User: The target is an alpha/beta fold hydrolase from Gammaproteobacteria, possibly one domain of the protein.

Target sequence: MAQELLARQREGSAKQRIASVCLLNGGLFPETHKPVLIQKLLLSPLGPLVSKLITKRKFADNLRRIFGPNTPPTPEVVDSLWQLLNHNNGLAVMHKLIDYMPQRQQHRERWVEAIIESNVPVKLINGSKDPISGQHMAQRYRQLISNASNANDVTELTQLGHYPQLEDAEAVTTAYLQFRDSLNQS

Starting 68-residue minibinder: SEYEFLKKFFSNMALDGFLVMQEGDEDSRAWVFESFNSGALYVIVFRGETYDFDNEDDAIDFIDDLPR

Structure prediction before any mutation:
């Protein structure tokens, strides 16, 4: 969504002005995304069947693999994400998560150009230990913004995984507000 | 405070990111979160109210209609 709104603003079709953007480990660049086996199966024609076979224990094990080694998911986080998967909207949410990856591939060039050519300040806060979109995504992002003219910044949280905001909300909040403060000092 | 506001959302949301619309005073500002919590994929906070959307098009339509 943020990338689409940035693209619309650059193209002159946006009705509202974006002041700033913060990106997390959400897999901005499909070429750097390393999906785990379960994500690949969910994208296949077997996806609806696979989603019904996932147990809470297996789900929790998969979450632990993508969280940082010292910040495993708490029981509350596991329960919250598991309830989201199993609520009346759980299959709809899972399908939308899956569609999110192909949509990024379909619009990749337009969205990447919107970030590097935008007047809008963009912050990346990245959990480096994430096997899906960790340090390799942050490295790709730094390469892309090396020629950008806007205020861009990257914070790498070297011990955090795929959900840095859940793993250490204070570190993420601090990094973002430092970025916001730097914009106000100009 | 903005710190406590953000920390609250960060502690409870599987976010890919967020953005700030219409920076300025608090009455003009909107926060737009891409979230998986509570079945909503998109959460917009504007003037202390929370608005949930399950698709991008409806969320963008809401953003386009925000007062200045």
């Amino acid at each position: 969504m943020a990338q689409e709104l940035l693209a619309r603003q650059r193209e002159g079709s946006a009705k509202q002005r974006i002041a700033s953007v913060c990106l997390l480990n959400g897999g901005l660049f499909p070429e750097t995304h390393k999906p785990v086996l379960i994500q690949k199966l969910l994208l296949s024609p077997l996806g609806p069947l696979v989603s019904k076979l996932i147990t809470k224990r297996k789900f929790a094990d998969n979450l632990r693999r993508i969280f940082g080694p010292n910040t495993p998911p708490t029981p509350e986080v596991v329960d919250s994400l598991w309830q989201l998967l199993n609520h009346n909207n759980g299959l709809a949410v899972m399908h939308k998560l899956i569609d999110y990856m192909p949509q990024r591939q379909q619009h990749r060039e337009r969205w990447v150009e919107a970030i590097i050519e935008s007047n809008v300040p963009v912050k990346l806060i990245n959990g480096s230990k994430d096997p899906i979109s960790g340090q390799h995504m942050a490295q790709r992002y730094r390469q892309l913004i090396s020629n950008a003219s806007n205020a861009n910044d990257v914070t790498e949280l070297t011990q955090l995984g795929h959900y840095p905001q859940l793993e250490d909300a204070e570190a993420v909040t601090t990094a973002y507000l430092q970025f916001r403060d730097s914009l106000n000092q100009s | 405070s903005e710190y406590e506001f953000l920390k609250k959302f960060f502690s409870n949301m599987a976010l890919d990111g967020f953005l700030v619309m219409q920076e300025g005073d608090e009455d003009s500002r909107a926060w737009v979160f891409e979230s998986f919590n509570s079945g909503a994929l998109y959460v917009i906070v504007f003037r202390g109210e929370t608005y949930d959307f399950d698709n991008e098009d409806d969320a963008i339509d809401f953003i386009d209609d925000l007062p200045r």

Where is the site?

Reply: The binder's first strand pairs with the target strand around A19 to C22. Its first helix lies against the target helix spanning A169 to R180, and its second meets the target's N-terminal region. All structures and outcomes here are computed, not measured, and real binding may differ.

User: Characterise the outcome of binder replacements G17S and E23R. G17 grazes target C22 to L24; E23 touches A19 and forms a salt bridge with R180.

Reply: Predicted binding is about unchanged, so the starting design stays. S17 rests against target L23, while R23 loses the bridge and only brushes Q16. The effects may cancel.

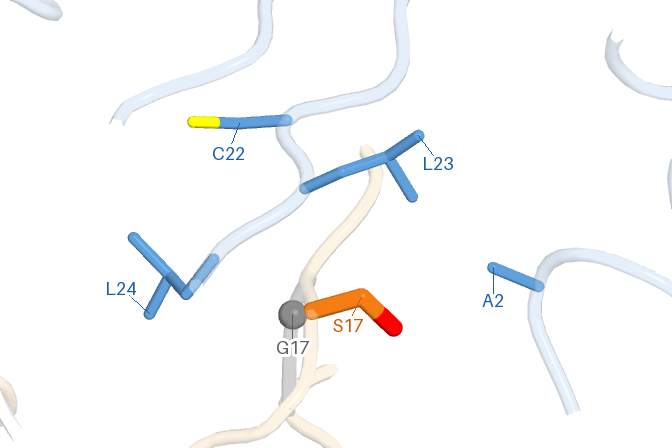
G17S near target C22 to L24, with the old side chain gray, the new orange and target residues blue. In every panel, a dashed line is a polar contact in that particular model; a bond that most other predictions lack is treated as absent in the text.

User: What do F18Q and S38G do? Binder F18 pairs with target C22's backbone and touches Y176; S38 grazes L84.

Reply: They strengthen predicted binding, and both are kept. Q18 hydrogen-bonds to the backbone of target M1 and A2 and touches L23; G38 makes no lasting contact. Binder G17 takes over D16's backbone bond to target L24, suggesting that the strand slides one residue into a better fit.

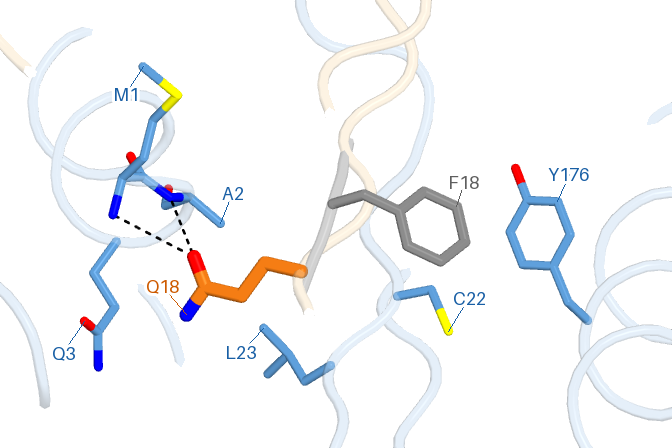
F18Q with target M1, A2, C22, L23 and Y176.

User: Does a candidate with A14M and G17F outperform the best design so far? Binder A14 skims target L81, L84 and Y163; G17 pairs with L24.

Reply: No, it is predicted to underperform and is dropped. M14 reaches target S80, L81 and L166, and F17 adds packing against L24 and Q165. Binder D16 loses target G26, so the added bulk may distort the loop.

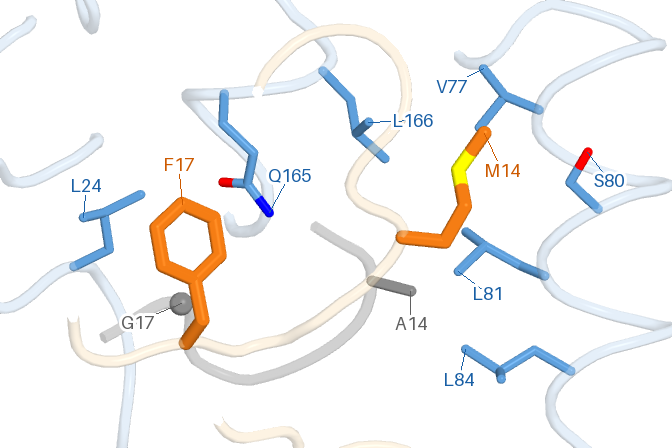
A14M and G17F with target L24, S80, L81, Q165 and L166.

User: Characterise L6S with L66Y. Binder L6 rests against target Y176 and L177; L66's backbone bonds to Q16.

Reply: Predicted binding is impaired, so neither stays. Y66 keeps its bond, but S6 hardly reaches the target helix, and binder E2 loses its salt bridge to target R180. Serine is probably too small and polar for this patch.

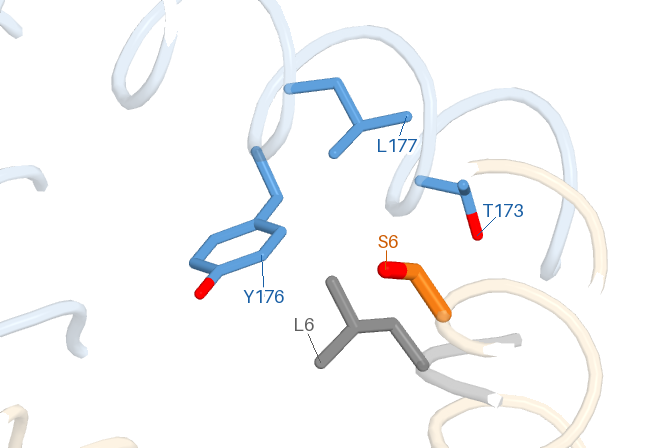
L6S with target T173, Y176 and L177.

User: What do Q22F and G39D do? Binder strand residue Q22 touches target Q16; loop residue G39 brushes L84.

Reply: They strengthen modelled binding and are carried forward. F22 keeps target Q16 and adds L5 and I18, while D39 has no stable contact. Covering those hydrophobic side chains with a ring is a plausible reason, though neither replacement is tested alone.

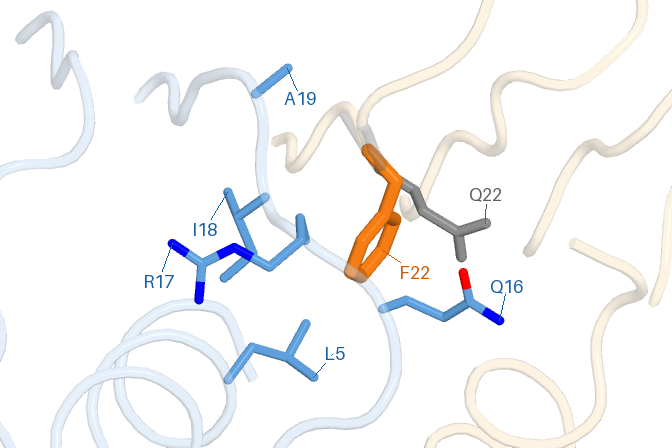
Q22F with target L5, Q16 and I18.

User: Do Y3H and F10H beat the best design so far? Binder Y3 touches target T173 and L177; F10 nestles among Q165, V172, T173 and Y176.

Reply: No, they are expected to bind worse and are discarded. H3 loses steady contact. H10 touches target A169 and V172 and hydrogen-bonds to T173, but gives up Y176. A polar ring may suit this surface less well.

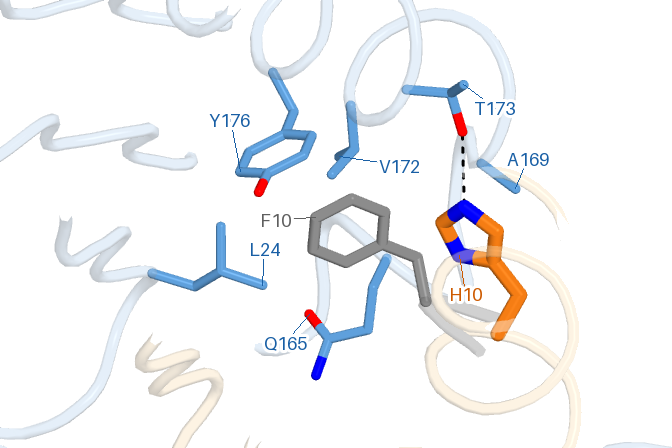
F10H with target A169, V172, T173 and Y176.

User: Characterise S11P with L19F. Binder S11 grazes target Q165, L166 and A169; L19 now pairs with C22 and packs against it and Y176.

Reply: Predicted binding is greatly impaired, and both are rejected. P11 only brushes target L166. F19 keeps the backbone bond and Y176 but loses packing against C22. Proline may disrupt the binder's helix, and the larger ring may crowd binder W31, which loses target Y176.

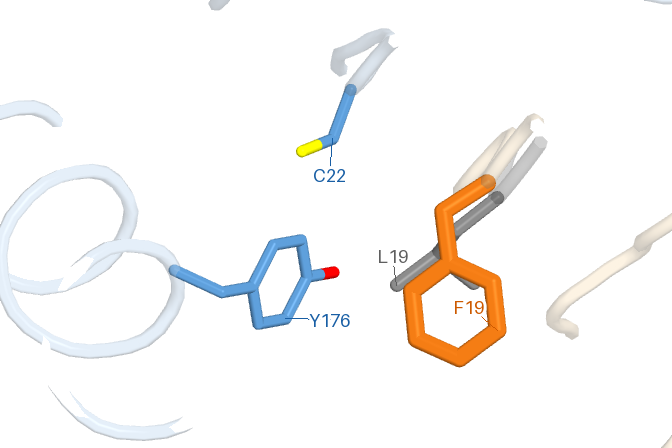
L19F with target C22 and Y176.

User: What do L15F and M21D do? Binder L15 skims target Y163 and Q165; M21 pairs with the backbone of A19 and S20 and leans on R180.

Reply: They weaken computed binding and are dropped. F15 reaches target L84 and L97, while D21 keeps the pairing but loses R180. Aspartate's short reach and poor fit to strands may contribute.

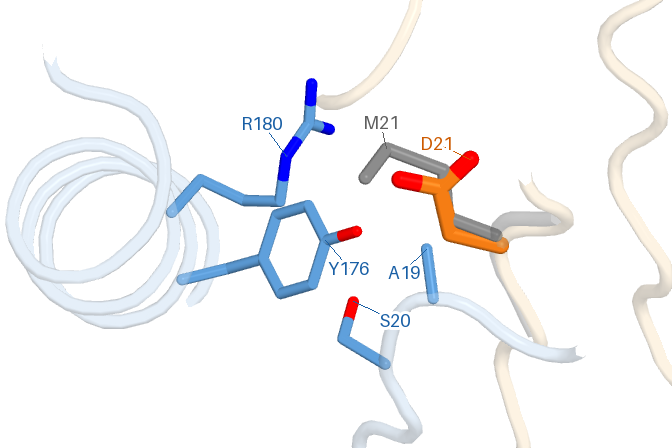
M21D with target A19, S20 and R180.

User: Is a candidate with D39P and I60N an improvement? Binder D39 has no stable contact; I60, in the second helix, lies against target L5 and R8.

Reply: No, predicted binding falls, so neither is kept. P39 also finds no partner, and N60 only skims target M1, L5 and R8. Lost hydrophobic packing is a likely cause, though proline could also strain its loop.

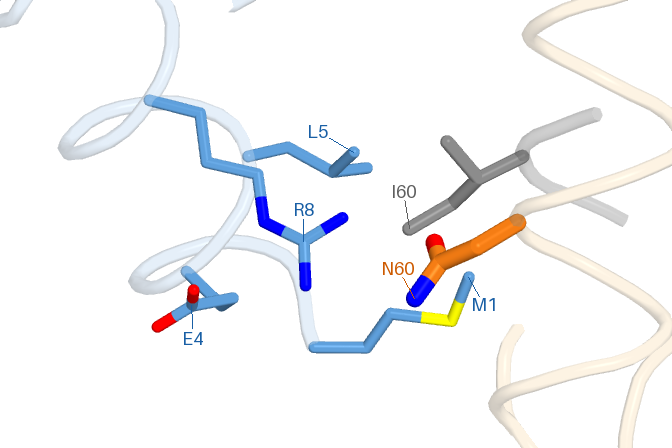
I60N with target M1, L5 and R8.

User: Characterise Y3Q with L19K. Binder Y3 touches target T173 and L177; L19 sits against C22 and Y176.

Reply: Modelled binding is severely impaired, and both are discarded. Q3 retains target L177. K19 pairs with target L24 instead of C22 and touches Y163 and Q165. A charge in leucine's hydrophobic seat may force the strand out of alignment.

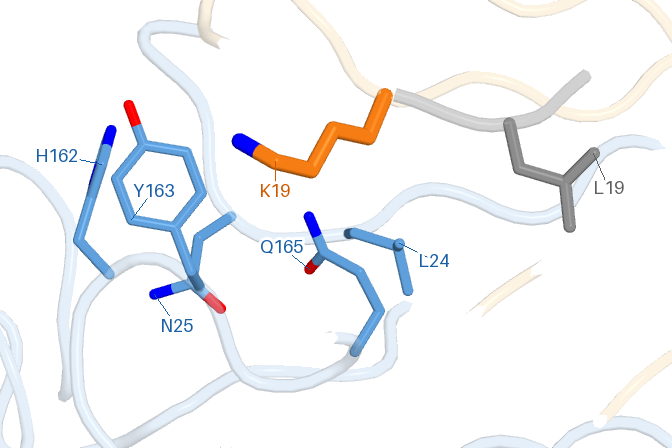
L19K with target L24, Y163 and Q165, the old binder overlaid on the new pose.

User: What do the loop replacements A14I and N37W do? Binder A14 grazes target Q165, and N37 grazes L84.

Reply: Nothing notable; predicted binding holds steady, and neither is adopted. I14 meets target L81, while W37 has no lasting contact. These side chains appear peripheral.

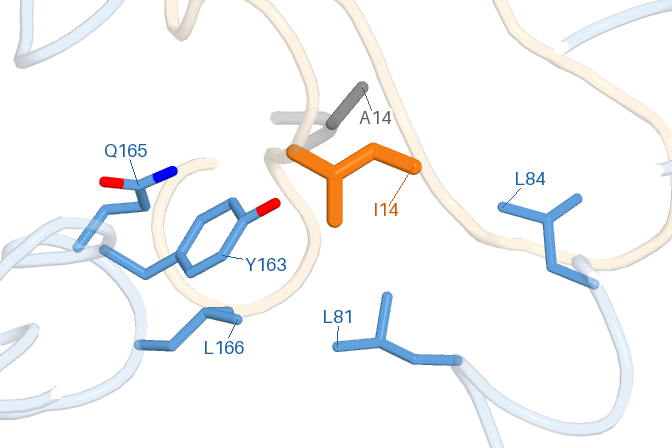
A14I with target L81 and Q165.

User: Do F10Q and Y42L outperform the best design so far? Binder F10 contacts target Q165, V172, T173 and Y176; Y42, in the third strand, touches M1.

Reply: No, they are predicted to bind far worse and are rejected. L42 still touches target M1. Q10 meets A169 and hydrogen-bonds to T173, and binder K7 loses its salt bridge to target E170. As with histidine, a hydrogen bond seems a poor substitute for phenylalanine's packing.

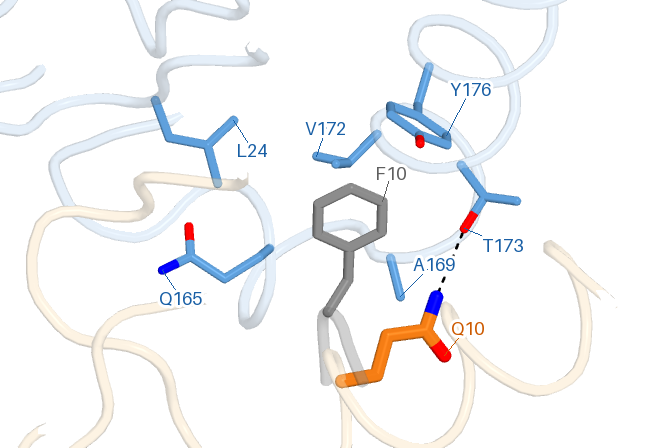
F10Q with target A169, V172, T173 and Y176.

User: Characterise F10L with E23W. Binder F10 has those same partners; E23 pairs with target R17's backbone and touches R17 and A19.

Reply: Predicted binding is sharply impaired, so neither stays. L10 keeps target V172 and T173 but loses Q165 and Y176; W23 keeps R17 but loses A19. Position 10 may need size as well as hydrophobicity, although W23 could share the blame.

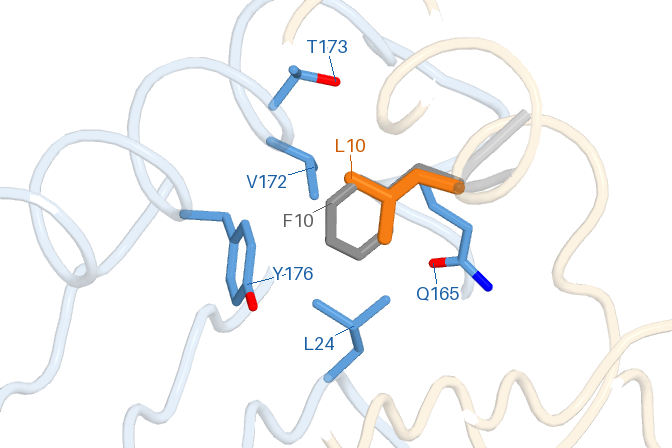
F10L with target Q165, V172, T173 and Y176.

User: What do M21T and E56M do? Binder M21 pairs with the target strand and touches R180; E56 touches target M1 and the like-charged E4.

Reply: They weaken expected binding and are dropped. T21 adds hydrogen bonds to target S20, and M56 removes the charge conflict and reaches W111. However, T21 leaves R180 and binder W31 leaves target Y176, losses that may outweigh the gains.

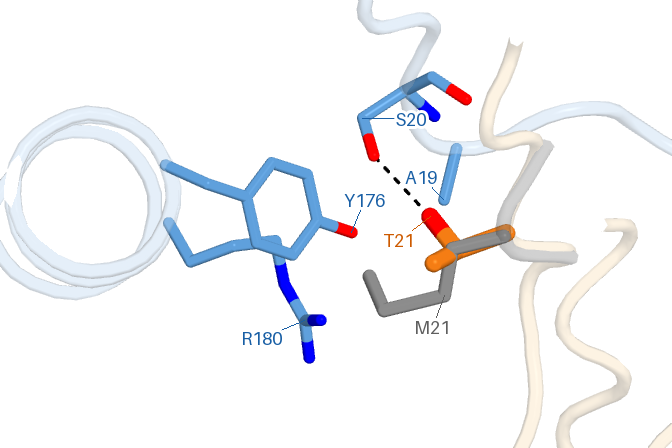
M21T with target S20, Y176 and R180.

User: Do Y3E and L6Y beat the best design so far? Binder Y3 touches target T173 and L177; L6 touches Y176 and L177.

Reply: Yes, they are predicted to bind better, and both are kept. E3 retains target L177. Y6 preserves leucine's contacts and hydrogen-bonds to target R180, which loses its bridge to binder E2. Tyrosine plausibly suits a hydrophobic patch with a polar rim.

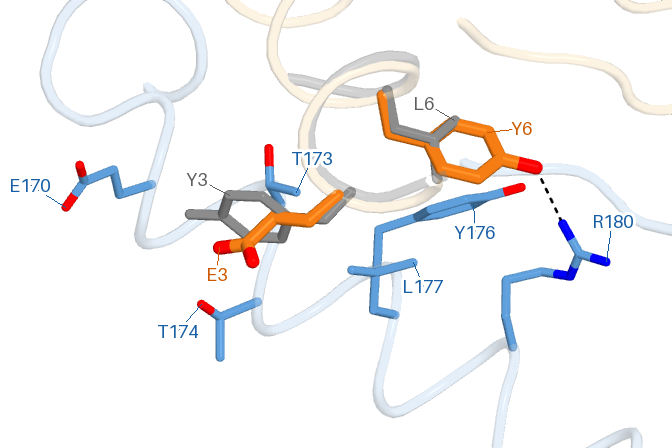
L6Y and Y3E with target T173, Y176, L177 and R180.

User: Characterise Y6L with R68Q. Binder Y6 contacts target Y176, L177 and R180; the terminal R68 bonds to K15's backbone.

Reply: Computed binding is impaired, so Y6 and R68 stay. L6 loses the R180 hydrogen bond, though binder E2's bridge returns, and Q68 bonds to target Q16 instead. This supports tyrosine at position 6 without isolating its effect.

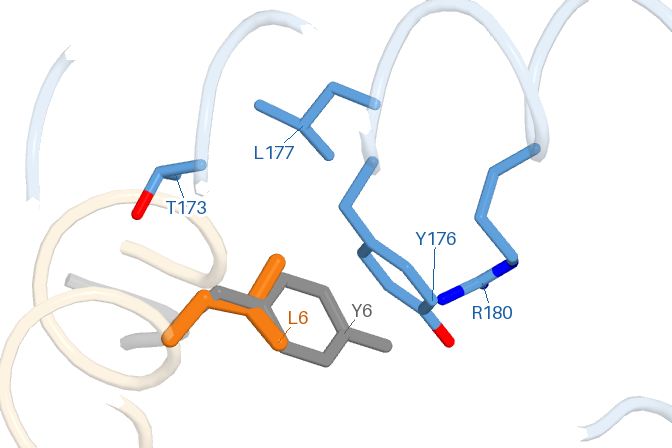
Y6L with target Y176, L177 and R180.

User: What do L15K and M21E do? Binder L15 now rests against target L84 and V93; M21 still pairs with the target strand and leans on R180.

Reply: They weaken predicted binding and are discarded. K15 leaves its hydrophobic partners and only grazes target Y163 and Q165. E21 keeps the pairing and forms a salt bridge with R180, which apparently cannot repay the lost packing.

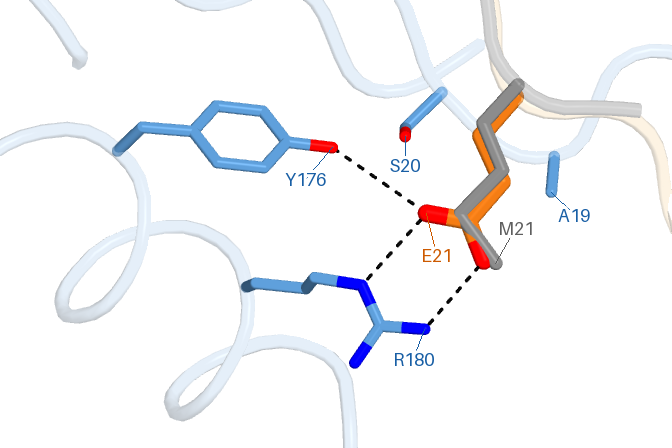
M21E with target A19, S20 and R180.

User: Which design is best overall?

Reply: The one carrying Y3E, L6Y, F18Q, Q22F, S38G and G39D. It is predicted to bind far better than the start, with a confidently modelled interface.

Final sequence: SEEEFYKKFFSNMALDGQLVMFEGDEDSRAWVFESFNGDALYVIVFRGETYDFDNEDDAIDFIDDLPR

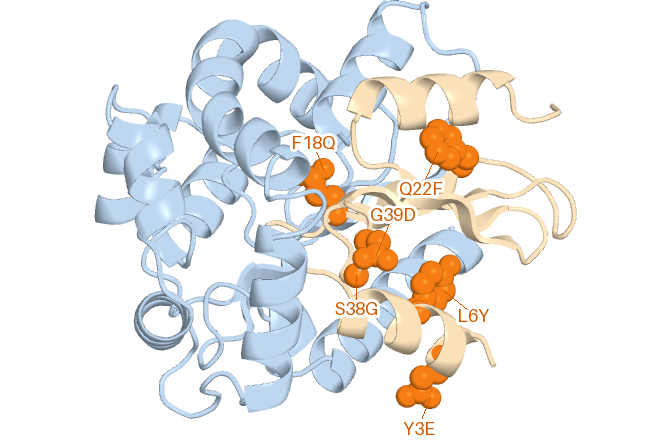
The final complex, with the target pale blue, the binder pale orange and side chains that differ from the start as orange spheres.

User: What does this target want from a binder?

Reply: Replacements come in pairs, so individual preferences are inferred. The predictions favor backbone pairing between binder positions 17 to 23 and the target stretch from R17 to L24. Along that binder segment, they favor glutamine at 18 to bond with the target's N-terminal backbone, leucine at 19 against Y176, methionine at 21 against R180, and an aromatic ring at 22 beside I18.

In the binder's first helix, they favor phenylalanine at 10 against target V172, T173 and Y176, and tyrosine at 6 to combine packing with a bond to R180. Hydrophobic binder residues L15 and I60 cover patches around target L84 and L5, respectively.

They disfavor smaller or polar side chains at binder position 10, serine at 6, lysine or a bulky ring at 19, polar substitutes at 21 or 60, and proline in the first helix. Extra loop bulk brings no predicted benefit, and neither do new polar bonds gained at the expense of packing at positions 10 and 21.